# Designing a nanobody against isoquinoline 1-oxidoreductase

The target was the alpha subunit of isoquinoline 1-oxidoreductase from Caulobacter vibrioides, or possibly one domain of it.

Target sequence: MAFNLTVNGESRIADVDGDTPLLWVLRDTLGLVGTKYGCGAALCGACTVHLDGVPVRACVTPISGVGEQKVTTIEGVGKTTVGAKVQAAWKAVDTPQCGYCQAGQIMSATALLATTPKPTDEEIDAAMNGNLCRCATYIRIKKAIKVAAGLEKA

The site comprised strand and loop residues from H50 to P62, nearby D19, G65, Q69, K70, T80 and V82, and a helical stretch from T110 to T115.

The binder was a 122-residue nanobody, numbered sequentially rather than by an antibody scheme.

Starting sequence: QVQLQESGGGLVQPGGSLRLSCSASGSDFYAGRMGWYRQALGKQRELVANIDYYGDAEYIDSVKGRFTISRDNAKNMVYLQMNSLKPEDTAVYFCNARLIMRDGRYRAEEYWGQGTQVTVSS

Co-folded model of the target and the binder:
């Protein structure tokens, strides 16, 4: 079945079964490989993307459920004002170590700062709780969020 | 159980103002795209305004410049400030939202409030 999507501001067509996870549509059908496979069960956050700005787990979101909502991935989040600030802060703090979890971390952080421009430590922890990182970069991730919010300097 | 609750409707004179509020309550979720629809007597329900999680708003032409939609994502609230009200704005106004579970599992469901009456007459 052909599904019309808006991804990062561009119209795309995916001819797949409606039960196909959005993650596989993005990676395999559309070639947008910045969104990563982790656990496949919405536990780790590696597959986080935005639907109309809301952070969702692409590994458990069927393509049939997207509808007319705008999909934003790590490839496009930098076009938003908040996303650009988050990405700049990630670079300034030298946050990435292994790199694999960072797309999901950036997407979750961007969604937080879009709604909570000056987050407390507790708000940061709550928003980022579902994003696991094997490289133990959480201290740098938290600092990068504060830098993006203007609460700290890199 | 998810519920949308509108408030702020009422009777107002032409040229007056009203502010509608809608809260989304229930289980642990993000409120995604939220919006206001209206239905006048004998007509089909029509979109008035919507707003995404980033705060980007869209309006129908007949309310541009007079109505302002805004949201508070921390409280799962959406608001419609209605200024310069006209008799043709008389309708039942419905809050609409798409909700995403906080664990990131998307549920393809739209939720609607019960509606609040707005009447603009002399």
């Amino acid at each position: 079945m052909a599904f019309n999507l808006t991804v990062n501001g561009e119209s795309r067509i995916a001819d797949v079964d409606g039960d196909t996870p959005l993650l596989w549509v993005l990676r395999d059908t559309l070639g947008l490989v910045g969104t990563k496979y982790g656990c496949g069960a919405a536990l780790c956050g590696a597959c986080t993307v935005h639907l109309d700005g809301v952070p969702v787990r692409a590994c458990v979101t069927p393509i049939s459920g997207v509808g007319e909502q705008k999909v934003t991935t790590i490839e496009g989040v930098g076009k938003t004002t908040v996303g650009a600030k988050v990405q700049a802060a990630w670079k300034a703090v030298d946050t990435p170590q292994c790199g694999y979890c960072q797309a999901g971390q950036i997407m979750s952080a961007t969604a937080l700062l879009a709604t909570t421009p000056k987050p407390t430590d507790e708000e940061i922890d709550a928003a980022m709780n579902g994003n696991l990182c094997r490289c133990a970069t959480y201290i740098r991730i938290k600092k990068a969020i504060k830098v993006a919010a203007g609460l700290e300097k890199a | 159980q998810v519920q949308l609750q509108e408030s702020g409707g009422g009777l107002v004179q032409p040229g007056g103002s009203l502010r509608l509020s809608c809260s989304a309550s229930g289980s642990d979720f993000y409120a995604g795209r939220m919006g206001w629809y209206r239905q006048a007597l004998g007509k089909q329900r029509e979109l008035v305004a919507n707003i995404d999680y980033y705060g980007d708003a869209e309006y129908i032409d007949s309310v541009k410049g007079r109505f302002t939609i805004s949201r508070d994502n921390a409280k799962n609230m959406v608001y419609l400030q209605m200024n310069s009200l006209k008799p043709e704005d008389t309708a039942v106004y419905f809050c609409n939202a798409r909700l995403i579970m906080r664990d990131g599992r998307y549920r393809a469901e739209e939720y609607w409030g019960q509606g609040t009456q707005v009447t603009v007459s002399s």

All structures and binding effects were computed, and none was tested experimentally. Each design was compared with the incumbent, the best so far.

## I100→K

The starting nanobody could not be placed reliably on the target, so its CDR3 residue I100 had no known partners. With lysine there, predicted affinity was lower. The placement stayed uncertain, leaving no contacts to explain the drop.

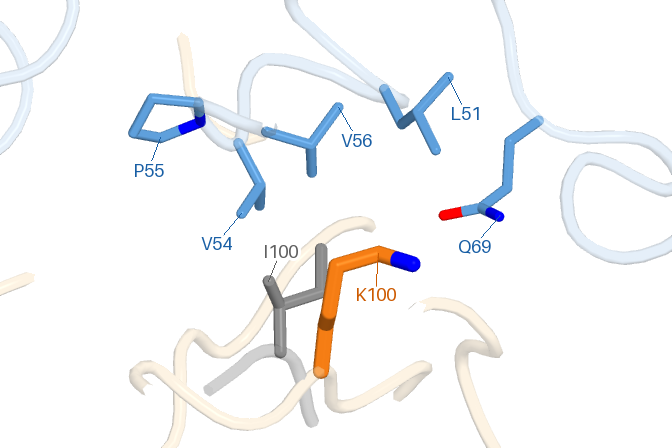
Binder I100→K near target L51, V54 and Q69, with the old side chain gray, the new one orange and target residues blue. Dashes in these pictures mark polar contacts in a single prediction; only those that persist from model to model count as bonds in the text.

## A31→W

Binder A31, in CDR1, likewise had no established contacts. Tryptophan left predicted binding essentially unchanged. The added bulk brought no dependable pose, and alanine stayed.

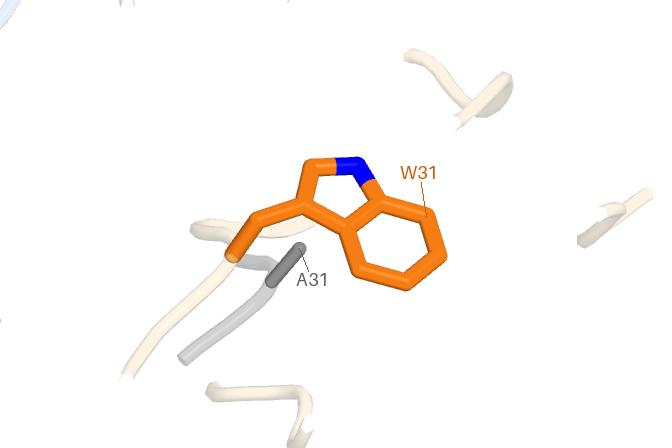
Binder A31→W, with no target residue close enough to be drawn.

## G32→W

Tryptophan next replaced the neighboring G32, also without known partners. This design underperformed in silico. Losing glycine's flexibility may have strained CDR1, but the pose was too uncertain to tell.

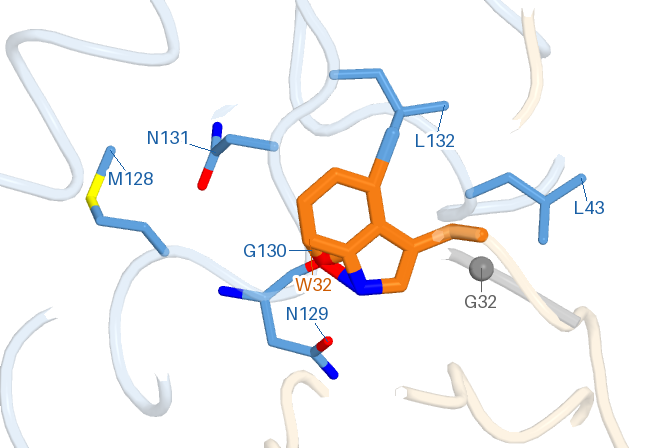
Binder G32→W near target L43, M128 and N131, with the old binder laid onto the new pose.

## A31→P and Y54→R

This design put proline in CDR1 and arginine in CDR2, replacing residues with no defined contacts. The pair was predicted to impair binding. No reliable pose emerged, and neither replacement could be blamed alone.

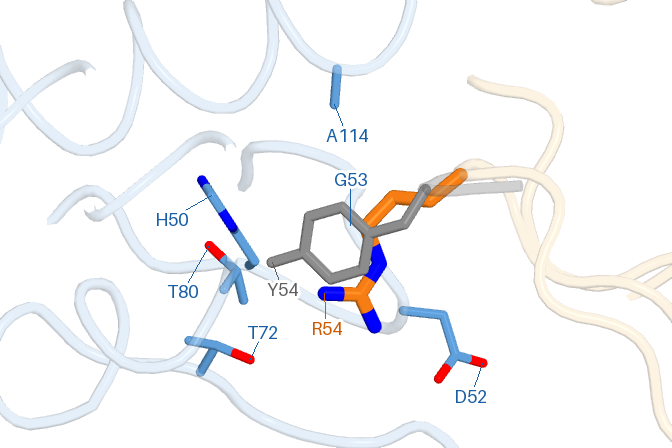
Binder Y54→R near target H50, D52, G53 and T80.

## Y30→R and Y54→R

Two binder tyrosines, neither with established partners, became positively charged arginines. Predicted affinity was again lower. The complex remained unresolved, and the starting sequence was still the incumbent.

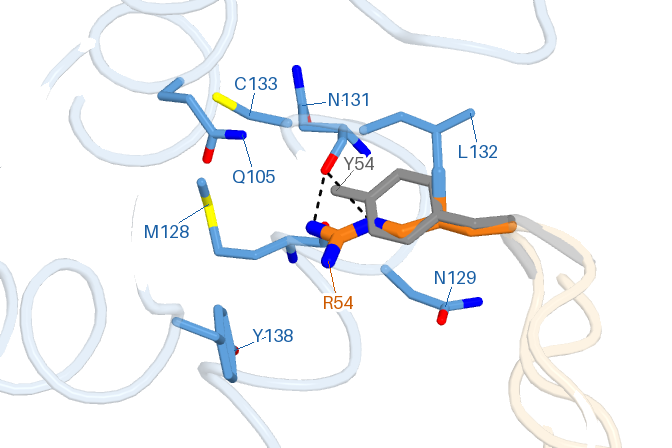
Binder Y54→R near target Q105, N129 and Y138, with the old binder laid onto the new pose.

## Y54→L

Binder Y54, still without defined contacts, became leucine. The design was predicted to bind more tightly and became the incumbent.

A credible pose now appeared, with L54 resting against target G53, T80 and T110. Glycine exposes its backbone and threonines offer methyl groups, so this patch probably suited a compact nonpolar side chain better than tyrosine or arginine.

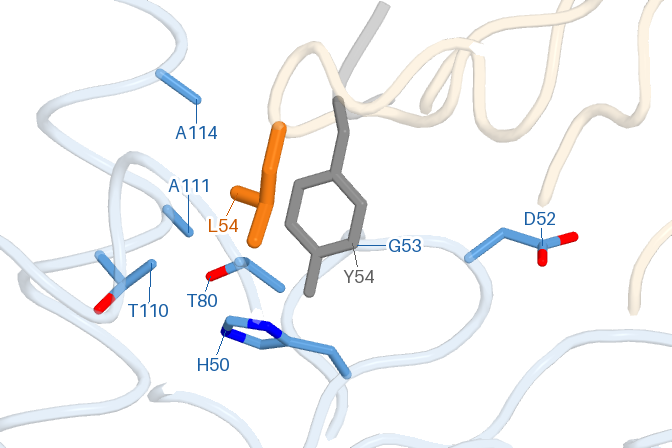
Binder Y54→L near target G53, T80 and T110.

## Y53→N and A108→P

Binder Y53 lay against target G53 and V54, hydrogen-bonded to T115, and made a backbone-to-backbone hydrogen bond with target D52. In CDR3, A108 only grazed target G65 and Q69. Replacing them with asparagine and proline was predicted to impair binding.

The pose became unreliable again. Loss of the aromatic ring or proline's constraint on the loop could each have been responsible.

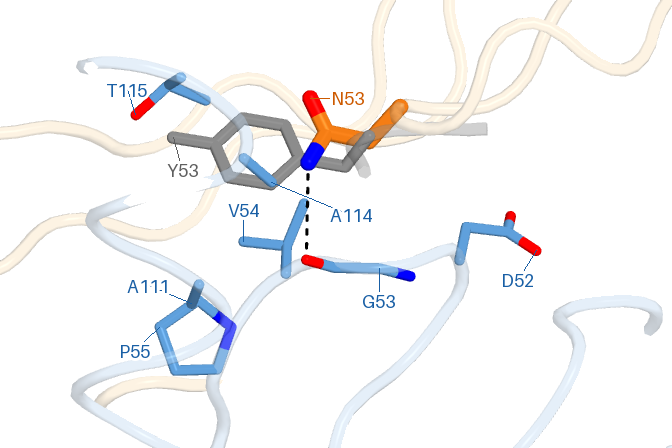
Binder Y53→N near target G53, V54 and T115.

## Y53→F and M101→F

Phenylalanine replaced both Y53, with its ring against target G53 and V54 and its bond to T115, and M101, which had no lasting target contact. This design outperformed the incumbent in silico, and both replacements were carried forward.

F53 kept the backbone bond to target D52 and the contacts with G53 and V54. It lost the T115 bond but reached A111 and A114, while binder framework residue N73 gained a hydrogen bond to the A114 backbone. Removing the hydroxyl plausibly let the ring settle against these alanines. F101 made no steady contact, although its contribution was not tested separately.

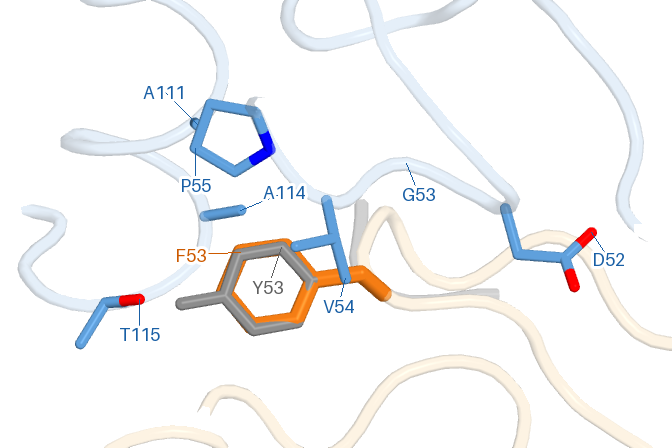
Binder Y53→F near target V54, A111, A114 and T115.

## F53→Y and L54→Y

Both CDR2 positions reverted to tyrosine. F53 had touched target D52, G53, V54, A111 and A114, and L54 had touched G53, T80 and T110. Predicted affinity was far lower.

The model no longer settled on a pose. Since Y53 had supported one alongside L54, the bulky Y54 was the likelier cause.

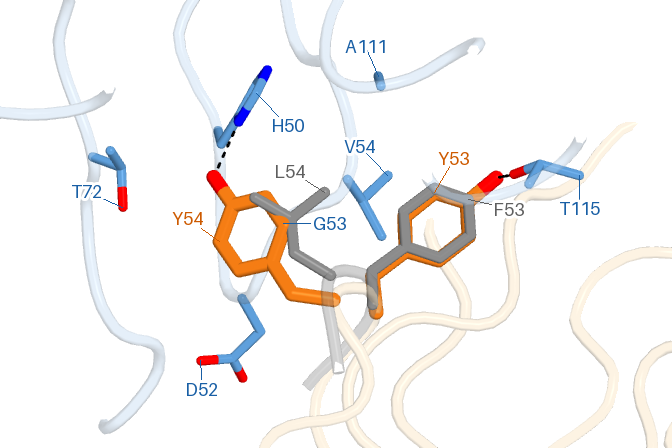
Binder F53→Y and L54→Y near target G53, V54, A111 and T115.

## Y106→V and A108→S

In CDR3, Y106 leaned on target V56, and A108 brushed Q69. With valine and serine in their places, the nanobody was predicted to bind much more tightly, and it became the incumbent.

V106 touched target V56, V60 and T61 and formed a backbone-to-backbone hydrogen bond with V60. S108 hydrogen-bonded to Q69. Binder R102 also gained a hydrogen bond to the target P55 backbone, and R105 a salt bridge with target D19. The smaller valine may have let the loop lie closer while serine supplied a polar partner, but their separate contributions were unknown.

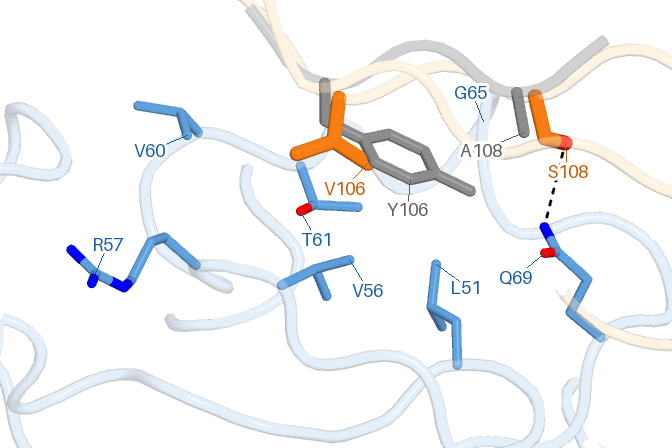
Binder Y106→V and A108→S near target V56, V60, T61 and Q69.

## F53→V

Valine replaced the binder ring that spanned target G53, V54, A111 and A114. This was predicted to impair binding severely.

V53 retained the backbone bond and touched target D52 and G53, but reached neither V54 nor the alanines. Binder Y30 lost contact with target P55, and the salt bridge to target K70 passed from binder E58 to D56. Hydrophobicity alone was apparently insufficient without the ring's reach.

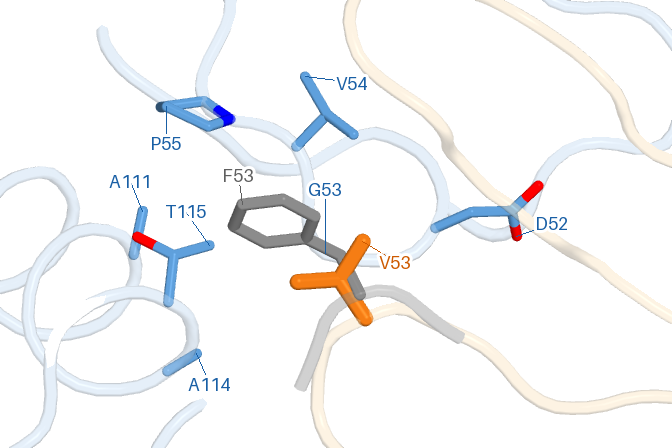
Binder F53→V near target G53, V54, A111 and A114.

## G104→V and S108→L

Binder G104 skimmed target V60, and S108 hydrogen-bonded to Q69. Substituting valine and leucine gave a design that underperformed by a wide margin in silico.

V104 had no stable contact, and L108 touched Q69 without bonding to it. Binder V106 lost its packing against target V60, R98 left Q69 for a salt bridge with target E68, and I100 moved against Q69. Either the lost hydrogen bond or a branched residue at 104 might have unsettled CDR3.

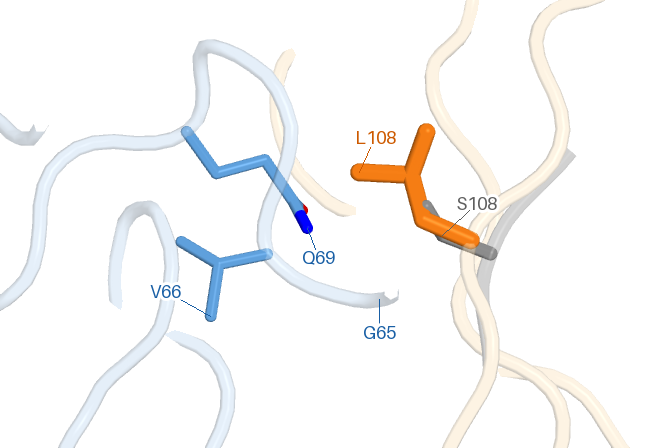
Binder S108→L near target G65, V66 and Q69.

## R33→N

Binder R33, in CDR1, lay against target D52 and formed a salt bridge with it, while sitting near the like-charged K70. With asparagine, the design was predicted to bind more weakly.

N33 still touched target D52, with a backbone hydrogen bond, and binder I100 gained contact with target L51. The salt bridge was probably worth more than relief from K70's repulsion.

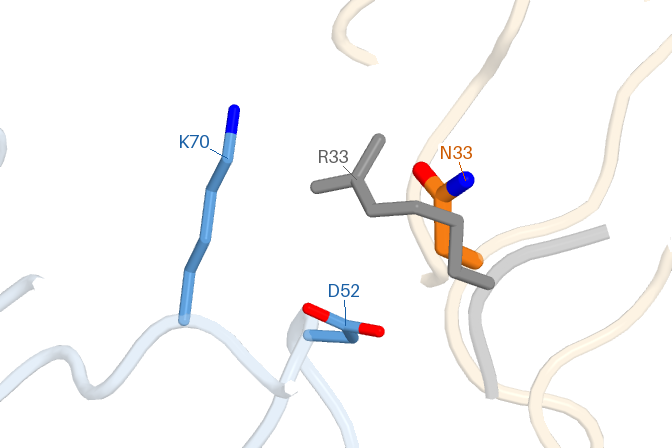
Binder R33→N near target D52 and K70.

## G32→S and R33→Q

Serine replaced G32, which made slight contact with target V54, and glutamine replaced R33, the salt-bridge partner of target D52. Predicted affinity fell sharply.

S32 touched V54 and hydrogen-bonded to Q69, and binder I100 reached target L51 and Q69. Q33 stayed against target D52 but could not pair with its charge. The added contacts apparently did not compensate, though losing glycine may also have mattered.

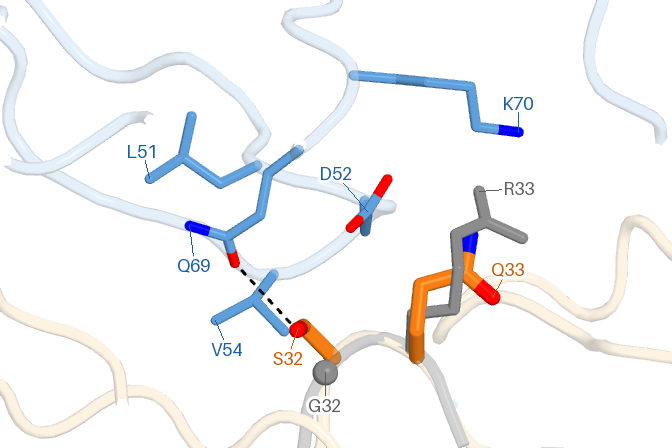
Binder G32→S and R33→Q near target D52, V54 and Q69.

## G104→D

Binder G104, at the fringe of target V60, became aspartate. Predicted binding was about the same, and glycine stayed. D104 made similarly marginal contact, suggesting that this position could accommodate a charge without profiting from it.

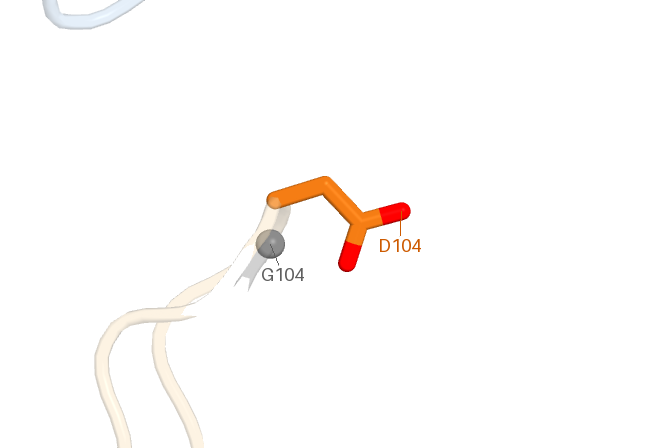
Binder G104→D, with no target residue close enough to be drawn.

## What the target wants from a binder

The best design carried Y53→F, Y54→L, M101→F, Y106→V and A108→S. It was predicted to bind far more tightly than the start, with moderate confidence in the modeled interface.

Final sequence: QVQLQESGGGLVQPGGSLRLSCSASGSDFYAGRMGWYRQALGKQRELVANIDFLGDAEYIDSVKGRFTISRDNAKNMVYLQMNSLKPEDTAVYFCNARLIFRDGRVRSEEYWGQGTQVTVSS

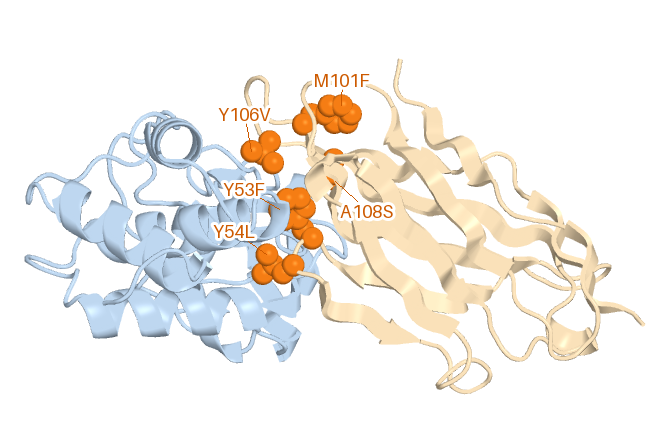
The final complex, with the target pale blue, the binder pale orange and side chains differing from the start as orange spheres.

In CDR2, the predictions favored phenylalanine at 53, reaching target V54, A111 and A114, and leucine at 54, against target G53, T80 and T110. In CDR3, they favored compact, nonpolar V106 beside target V56, V60 and T61, together with small, polar S108 facing Q69.

Charge pairs complemented this packing. Binder R33 was preferred over neutral amides opposite target D52. Binder E58 paired with target K70, and R105 with target D19, although neither was varied.

The predictions argued against shrinking position 53 or neutralizing 33. They also disfavored designs with tyrosine or arginine at 54, proline or leucine at 108, or a replacement for G32, though much of that evidence came from paired changes.